Antibody replacements against rice Dicer homolog 3b

The target is the DRBM domain of endoribonuclease Dicer homolog 3b from Oryza sativa subsp. japonica.

Target sequence: GPRSALFKLCKILQWPMPEFEFVEQRFRTPIVMDGATTTNFNSFVSTITLHIPDATTITFQGERRTDKKSAQDSASLMMLHKLQE

Starting antibody Fv, with heavy (HC) and light (LC) chains each numbered sequentially: VH: DVQLQESGPSLVKPSQTLSLTCSVTGDSHNLIIWSWIRKFPGNRLEYMGYVIGSRITYYNPSLKSRISITRDTSKNQYYLDLNSVTTEDTATYYCANLDEGYWGQGTLVTVSA VL: DIVLTQSPATLSVTPGNSVSLSCRASQSVSDKLHWYQQKSHESPRLLIKYATTLQSGIPSRFSGSGSGTDFTLSINSVETEDFGMYFCQQWNSMPFTFGGGTKLEIK

The two are predicted to dock like this:
């Protein structure tokens, strides 16, 4: 997945591993995602931070998801796309 | 199913700039680290540097800022420019992707008057 | 820069026999060492990654061992298609560096 691909990249390039932070939002009713009602009452947005030695630090916010792992994957995918710009 | 192909002149005069193109074909959208590596007569290999995207570069200090690696993401190509060449820069130049270990076939560049 | 010293420079072997190729690093590279094969007029081919992990599609007669500073590539029962150059490459520190190579040739 995207998280594994990003970790592999950092390992090859000798960059510090990415850091993740989360924001949780709790709802009174089940969350609707992609037009469908889920069974989840919590959502998560992950922010990924990547430190590129001798260059810059990139921070990027992923999309809202119903669990931490998929939030990390969303943020990681966005970071991979950002790196290719 | 990813192929890399070097192109450019095979003969360059001393003091000129050596310019090469790497063309990438196949499903490369997940590949990130785009490198140049050269092999001298006598089989010594030297890692020259990389580009990620269009902006993030690394250059081997041994090349003393003579090197530039750039990438055109819209053409799926990346480039090597090596300035102020001497006969010691005669080598086979490879483009390579480090993520999955794909290498081009290599192109011999001779620096000679 | 980390210096990788390969020995021997040339290794002559009769097909069917087994060989071992040495790569020694001037400082520890942990397990961050690759082995490549390069035959005449071909691009390098990755054989072993992370010192011991056989790359997909590589015959099982190839194996790698070692960590830190001393690494070995082993070829069990050498076949005629195995003759050519073998390089180690470290990626523990920038710049990545390569060994001087071992030429495997028919005895």
């Amino acid at each position: 997945g995207p998280r594994s691909a990003l970790f592999k990249l950092c390992k090859i390039l000798q960059w510090p591993m990415p850091e993740f932070e989360f924001v949780e939002q709790r709802f009174r009713t089940p969350i609707v995602m992609d037009g469908a009602t889920t069974t989840n009452f919590n959502s998560f947005v992950s922010t990924i931070t990547l430190h590129i030695p001798d260059a810059t630090t990139i921070t990027f916010q992923g999309e809202r998801r119903t669990d931490k792992k998929s939030a990390q994957d969303s943020a990681s995918l966005m970071m991979l796309h950002k790196l290719q710009e | 199913d990813v192929q890399l192909q070097e192109s450019g002149p095979s003969l360059v005069k001393p003091s000129q700039t050596l310019s090469l193109t790497c063309s990438v074909t196949g499903d490369s959208h997940n590949l990130i680290i785009w490198s140049w590596i050269r092999k001298f007569p006598g089989n010594r290999l030297e890692y020259m540097g990389y580009v990620i995207g269009s902006r993030i570069t690394y250059y081997n200090p041994s090349l003393k800022s003579r090197i530039s690696i750039t990438r055109d993401t819209s053409k799926n190509q990346y480039y090597l420019d090596l300035n102020s060449v001497t006969t010691e820069d005669t080598a086979t130049y490879y483009c390579a992707n480090l993520d999955e270990g794909y290498w081009g076939q290599g192109t011999l560049v001779t620096v000679s008057a | 820069d980390i210096v990788l010293t390969q020995s021997p420079a040339t290794l002559s072997v009769t097909p069917g026999n087994s060989v071992s190729l040495s790569c020694r690093a001037s400082q520890s590279v942990s397990d961050k060492l690759h082995w490549y094969q390069q035959k005449s007029h071909e691009s390098p081919r990755l054989l072993i990654k992370y010192a011991t992990t056989l790359q997909s599609g590589i015959p099982s007669r190839f194996s790698g061992s070692g960590s830190g500073t001393d690494f070995t590539l082993s070829i069990n029962s050498v076949e005629t298609e195995d003759f050519g150059m073998y390089f180690c490459q470290q990626w523990n520190s920038m710049p990545f560096t390569f060994g001087g190579g071992t030429k495997l040739e028919i005895k």

All structures and outcomes here are a model's predictions, untested by experiment.

Taking the starting antibody as the baseline, what do HC Leu31→Ser and Ile32→Leu in CDR-H1 do?

Prediction: The mutant is more likely to bind, by the model, and becomes the baseline. HC Leu32 rests against target Leu9 and Gln84, as isoleucine did. HC Ser31 gives up a faint touch on target Gln84, and LC Trp91 leaves target Lys11, so the contacts do not explain the gain.

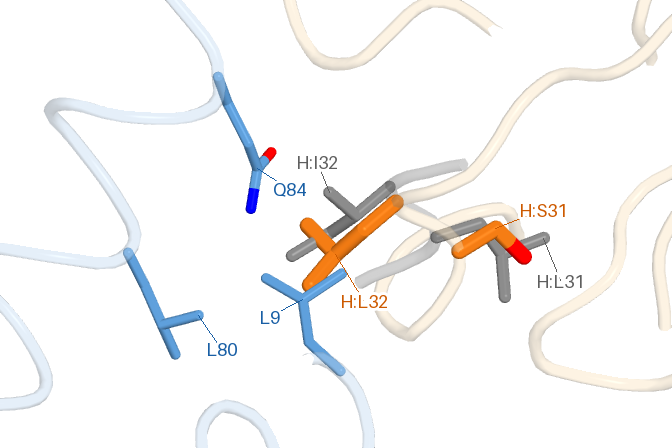
HC Leu31→Ser and Ile32→Leu, with old side chains gray, new ones orange, and target Leu9, Leu80 and Gln84 blue. In every panel, a dashed line is a polar contact in that particular model; some don't hold up in repeat predictions, and the text doesn't count them.

What follows from HC Ser54→Phe and Ile56→Leu in CDR-H2, with Asp99→Asn in CDR-H3?

Prediction: The model finds binding far less likely, and the baseline stays. In it, HC Ser54 and Asp99 hydrogen-bond to target Glu85 and Lys8 respectively, while HC Ile56 meets target Trp15 and Ile52. The mutant cannot be placed reliably, leaving the cause open.

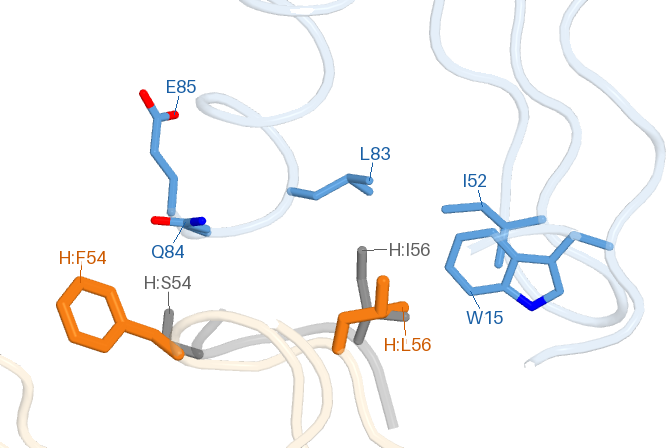
HC Ser54→Phe and Ile56→Leu with target Trp15, Ile52 and Glu85.

How do HC Ile33→Leu, HC Gly53→Ala and LC Tyr50→Phe fare?

Prediction: Binding is less likely by the model, so none is kept. HC Ala53 in CDR-H2 gains packing and a backbone hydrogen bond with target Leu83. However, HC Leu33 loses target Ile12, LC Phe50 in CDR-L2 only grazes target Lys11, and HC Ser54 loses a hydrogen bond to target Glu85. These losses may outweigh the gains.

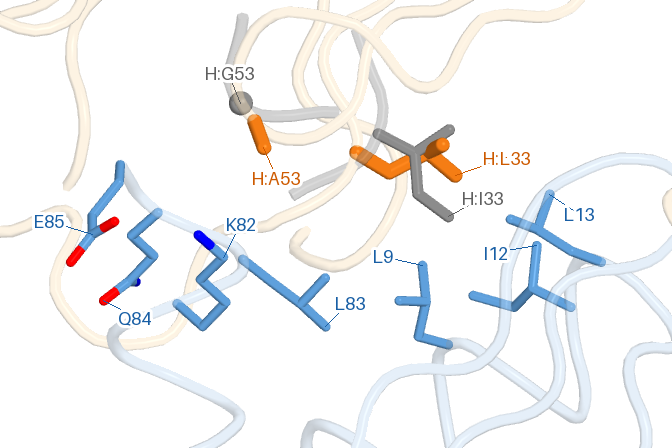
HC Ile33→Leu and Gly53→Ala with target Leu9, Ile12, Leu13 and Leu83.

What about HC Gly53→Arg with Asp99→Trp?

Prediction: This pair is modelled as far less likely to bind and is dropped. HC Arg53 hydrogen-bonds to the backbone of target Gln84, and HC Trp99 trades the bond to target Lys8 for contact with Ile12. The pose shifts and HC Ser54 loses its bonds to target Glu85, suggesting that the added bulk does not fit the original arrangement.

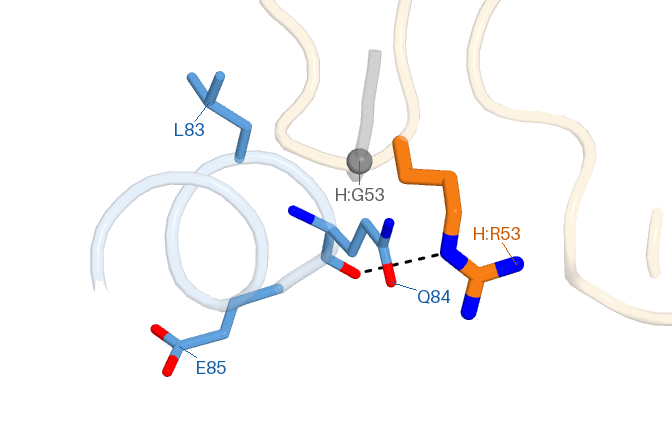
HC Gly53→Arg with target Leu83, Gln84 and Glu85.

What happens with HC Leu32→Ile and Ile33→Val?

Prediction: The model rates the mutant less likely to bind, and the baseline holds. HC Ile32 keeps target Leu9 but loses Gln84. The shorter HC Val33 keeps target Leu13 but loses Leu9 and Ile12, plausibly covering this hydrophobic helix face less well. HC Asp99 also loses its bond to target Lys8.

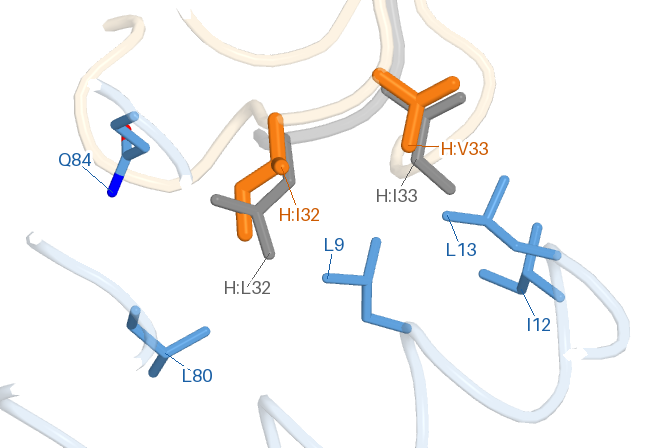
HC Leu32→Ile and Ile33→Val with target Leu9, Ile12, Leu13 and Gln84.

What comes of HC Asn30→Met in CDR-H1 and LC Thr52→Ser in CDR-L2?

Prediction: Binding becomes more likely by the model, and both join the baseline. HC Asn30 had no lasting contact, whereas the longer, nonpolar methionine reaches target Gly1, Pro2 and Leu80. LC position 52 has no stable contact either way. The new packing is a plausible reason, though neither replacement is tested alone.

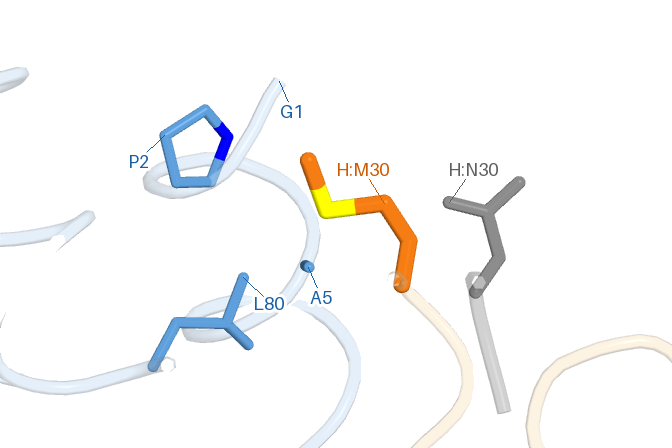
HC Asn30→Met with target Gly1, Pro2, Ala5 and Leu80.

How does the baseline respond to HC Ser31→Phe and Ser54→His?

Prediction: The mutant is less likely to bind in the model and is set aside. HC Phe31, like serine, only brushes target Gln84. HC His54 keeps the backbone pairing with target Glu85, lies against that residue and bonds to the Gln84 backbone. Elsewhere, HC Arg71 gains a bond to target Gln84 and LC Asn92 loses its bond to target Gln14. These mixed changes offer no clear explanation.

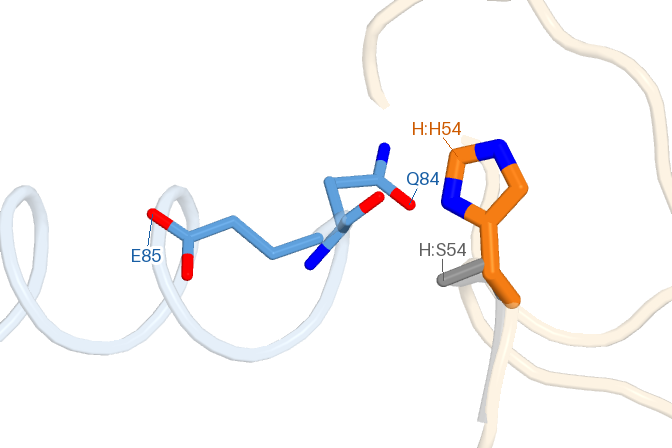
HC Ser54→His with target Gln84 and Glu85.

What do HC His29→Phe, Ser54→His and Ile56→Tyr do together?

Prediction: The model makes this mutant more likely to bind, and it becomes the baseline. HC Phe29 in CDR-H1 keeps the backbone hydrogen bond to target Gln84 and adds packing against the helix at Leu77, Leu80 and His81. HC His54 bonds to the backbones of target Gln84 and Glu85, and HC Tyr56 exchanges target Trp15 for Leu83 while keeping Ile52. Covering leucines with aromatic rings may help, but no single replacement can be credited.

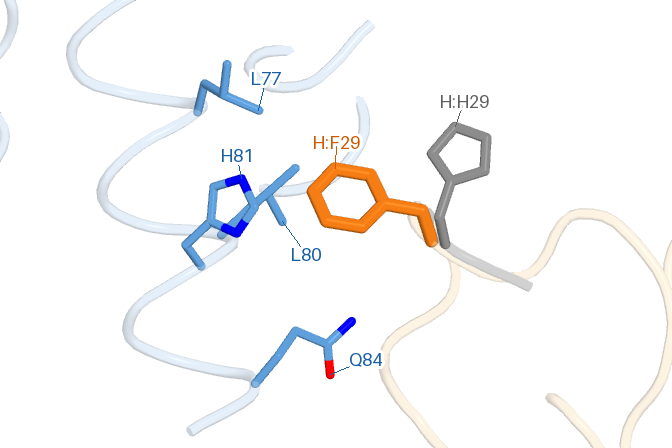
HC His29→Phe with target Leu77, Leu80, His81 and Gln84.

What is the effect of HC Gly53→Gln with Leu98→Met in CDR-H3?

Prediction: Modelled binding is far less likely, and both are discarded. HC Gly53 lay lightly against target Leu83 to Glu85, and HC Leu98 skimmed target Ile12. No dependable pose emerges, so contacts cannot explain the drop.

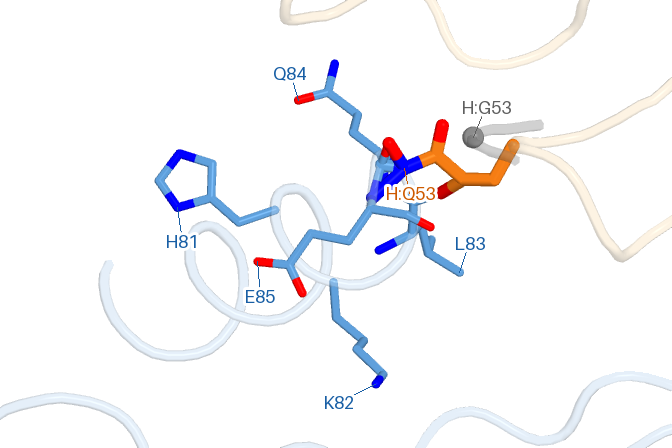
HC Gly53→Gln with target residues His81 to Glu85.

How about HC Tyr50→Gly in CDR-H2 and LC Phe96→Ile in CDR-L3?

Prediction: The mutant is far less likely to bind, by the model, and is not kept. HC Tyr50 sat against target Leu13, and LC Phe96 grazed target Ile12 and Leu13. The new pose is uncertain, but removing these rings may take away support for that hydrophobic patch.

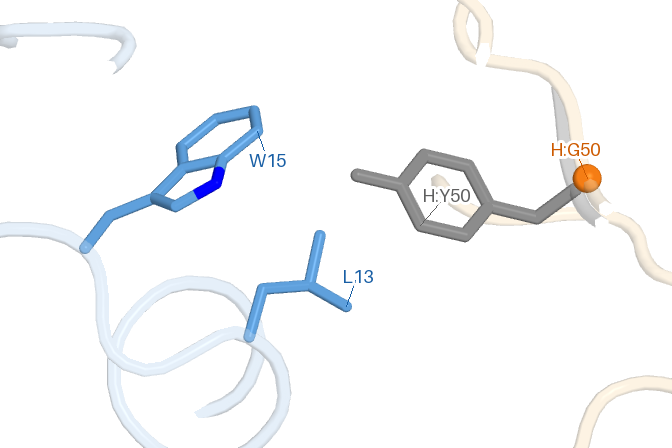
HC Tyr50→Gly overlaid on the baseline pose, with target Leu13 and Trp15.

What results from HC Met30→Trp, HC Asp99→Trp and LC Tyr50→Gln?

Prediction: The model judges binding less likely, leaving the baseline unchanged. HC Trp30 meets the same residues as methionine. HC Trp99 swaps the hydrogen bond to target Lys8 for packing against Lys8 and Ile12, while LC Gln50 swaps packing for a hydrogen bond at target Lys11. HC His54 and Arg71 lose their bonds to target Gln84, which may contribute.

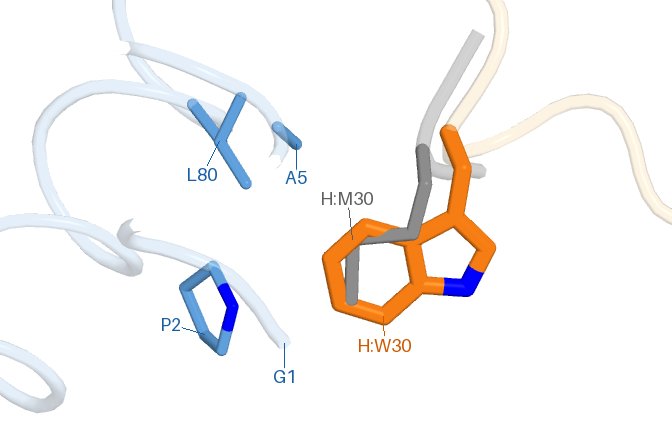
HC Met30→Trp with target Gly1, Pro2, Ala5 and Leu80.

Where do HC Leu32→Asn and Leu98→Phe lead?

Prediction: By the model, binding is far less likely, so neither stays. HC Asn32 keeps target Leu9 and hydrogen-bonds to Gln84 but loses Leu80, while HC Phe98 still only skims target Ile12. HC Phe29 also loses target His81 and Gln84. A polar side chain between leucines may unsettle the loop, although its effect is not isolated.

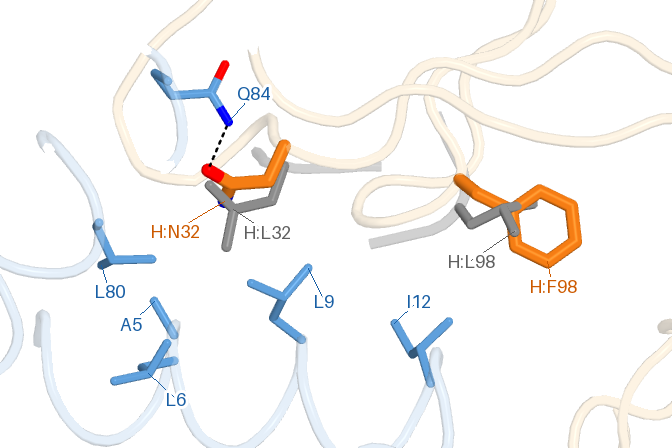
HC Leu32→Asn and Leu98→Phe with target Leu9, Ile12, Leu80 and Gln84.

What do HC Phe29→Tyr and Leu98→Ile bring?

Prediction: This mutant is computed to be less likely to bind and is dropped. HC Tyr29 keeps phenylalanine's contacts and adds a hydrogen bond to target His81, and HC Ile98 remains marginal at target Ile12. Only the contact of LC Lys32 with target Gln14 disappears, which explains little.

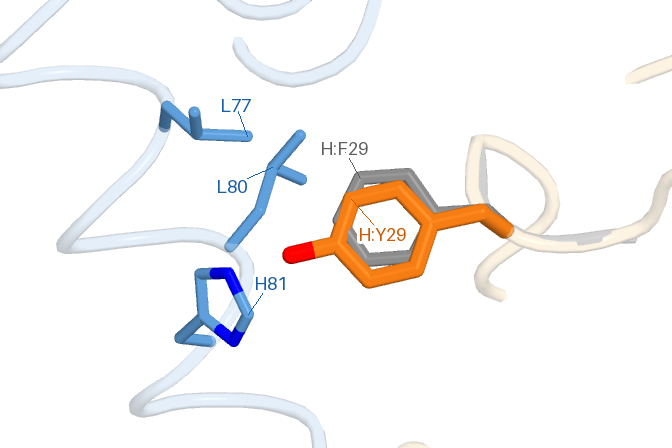
HC Phe29→Tyr with target Leu77, Leu80 and His81.

How does the model treat HC Ile52→His, HC Tyr56→Pro and LC Tyr50→Arg?

Prediction: It finds binding far less likely, and the baseline stands. There, HC Ile52 contacts target Trp15, HC Tyr56 covers target Ile52 and Leu83, and LC Tyr50 meets target Lys11. Without a trustworthy mutant pose, lost hydrophobic packing, loop strain from proline and repulsion between arginine and lysine remain guesses.

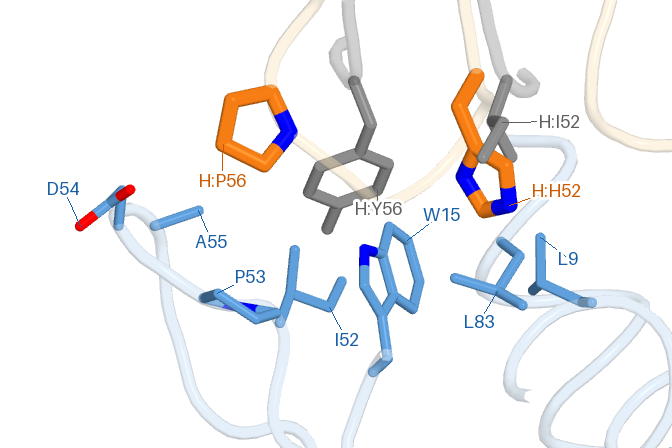
HC Ile52→His and Tyr56→Pro overlaid on the baseline pose, with target Trp15, Ile52 and Leu83.

What happens with HC His54→Ile and Tyr56→Leu?

Prediction: The pair is less likely to bind, according to the model, and is not adopted. HC Ile54 still touches target Glu85 but loses histidine's hydrogen bonds, and HC Leu56 keeps target Ile52 but loses Leu83. Both changes probably loosen the hold on the target's C-terminal end.

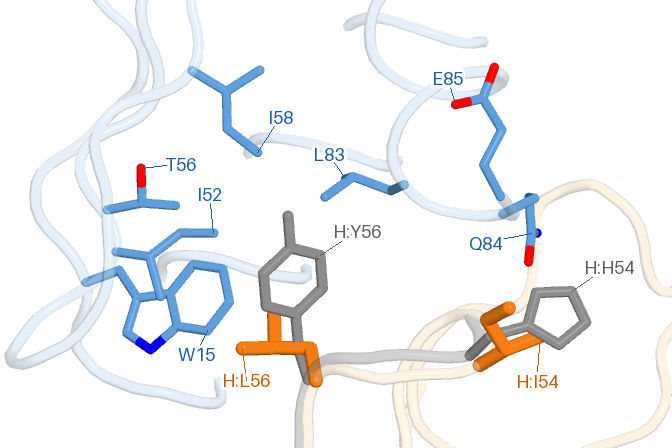
HC His54→Ile and Tyr56→Leu with target Ile52, Leu83, Gln84 and Glu85.

The best design carries HC His29→Phe, Asn30→Met, Leu31→Ser, Ile32→Leu, Ser54→His and Ile56→Tyr, plus LC Thr52→Ser. By the model, it is far more likely to bind than the starting antibody.

Its sequence: VH: DVQLQESGPSLVKPSQTLSLTCSVTGDSFMSLIWSWIRKFPGNRLEYMGYVIGHRYTYYNPSLKSRISITRDTSKNQYYLDLNSVTTEDTATYYCANLDEGYWGQGTLVTVSA VL: DIVLTQSPATLSVTPGNSVSLSCRASQSVSDKLHWYQQKSHESPRLLIKYASTLQSGIPSRFSGSGSGTDFTLSINSVETEDFGMYFCQQWNSMPFTFGGGTKLEIK

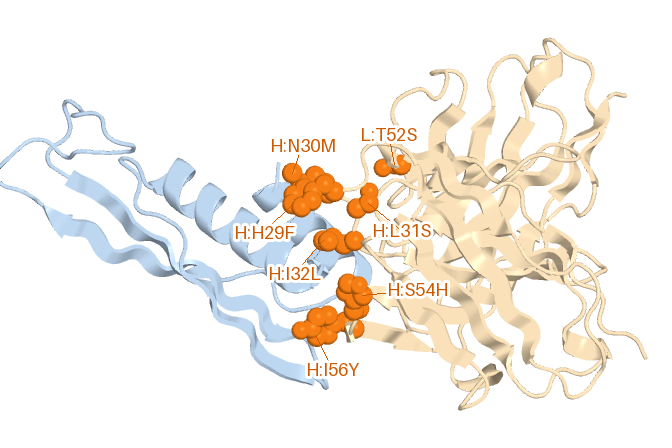
The final complex, with the target pale blue, the antibody pale orange and the replaced side chains as orange spheres.

Since replacements come in groups, the lessons for single positions are inferences. The predictions favor a hydrophobic CDR-H1 across the target's helices: HC Phe29 on target Leu77, Leu80 and His81, HC Met30 on the target's N-terminal end, and HC Leu32 and Ile33 over the patch of target Leu9, Ile12 and Leu13. In CDR-H2 they favor hydrogen bonding from HC position 54 to the backbone of target Gln84 and Glu85, with HC Tyr50, Ile52 and Tyr56 covering nonpolar surface. The best design also retains HC Asp99 and the salt bridge of HC Glu100 at target Lys8, LC Tyr50 on target Lys11, and LC Trp91 at target Ile12 and Gln14.

The predictions disfavor mutants that replace HC Gly53, Leu98 or Asp99, make HC Leu32 polar, reshape HC Ile33, or remove the rings of HC Tyr50 and Tyr56. An extra hydrogen bond or a larger side chain is no guarantee of better predicted binding.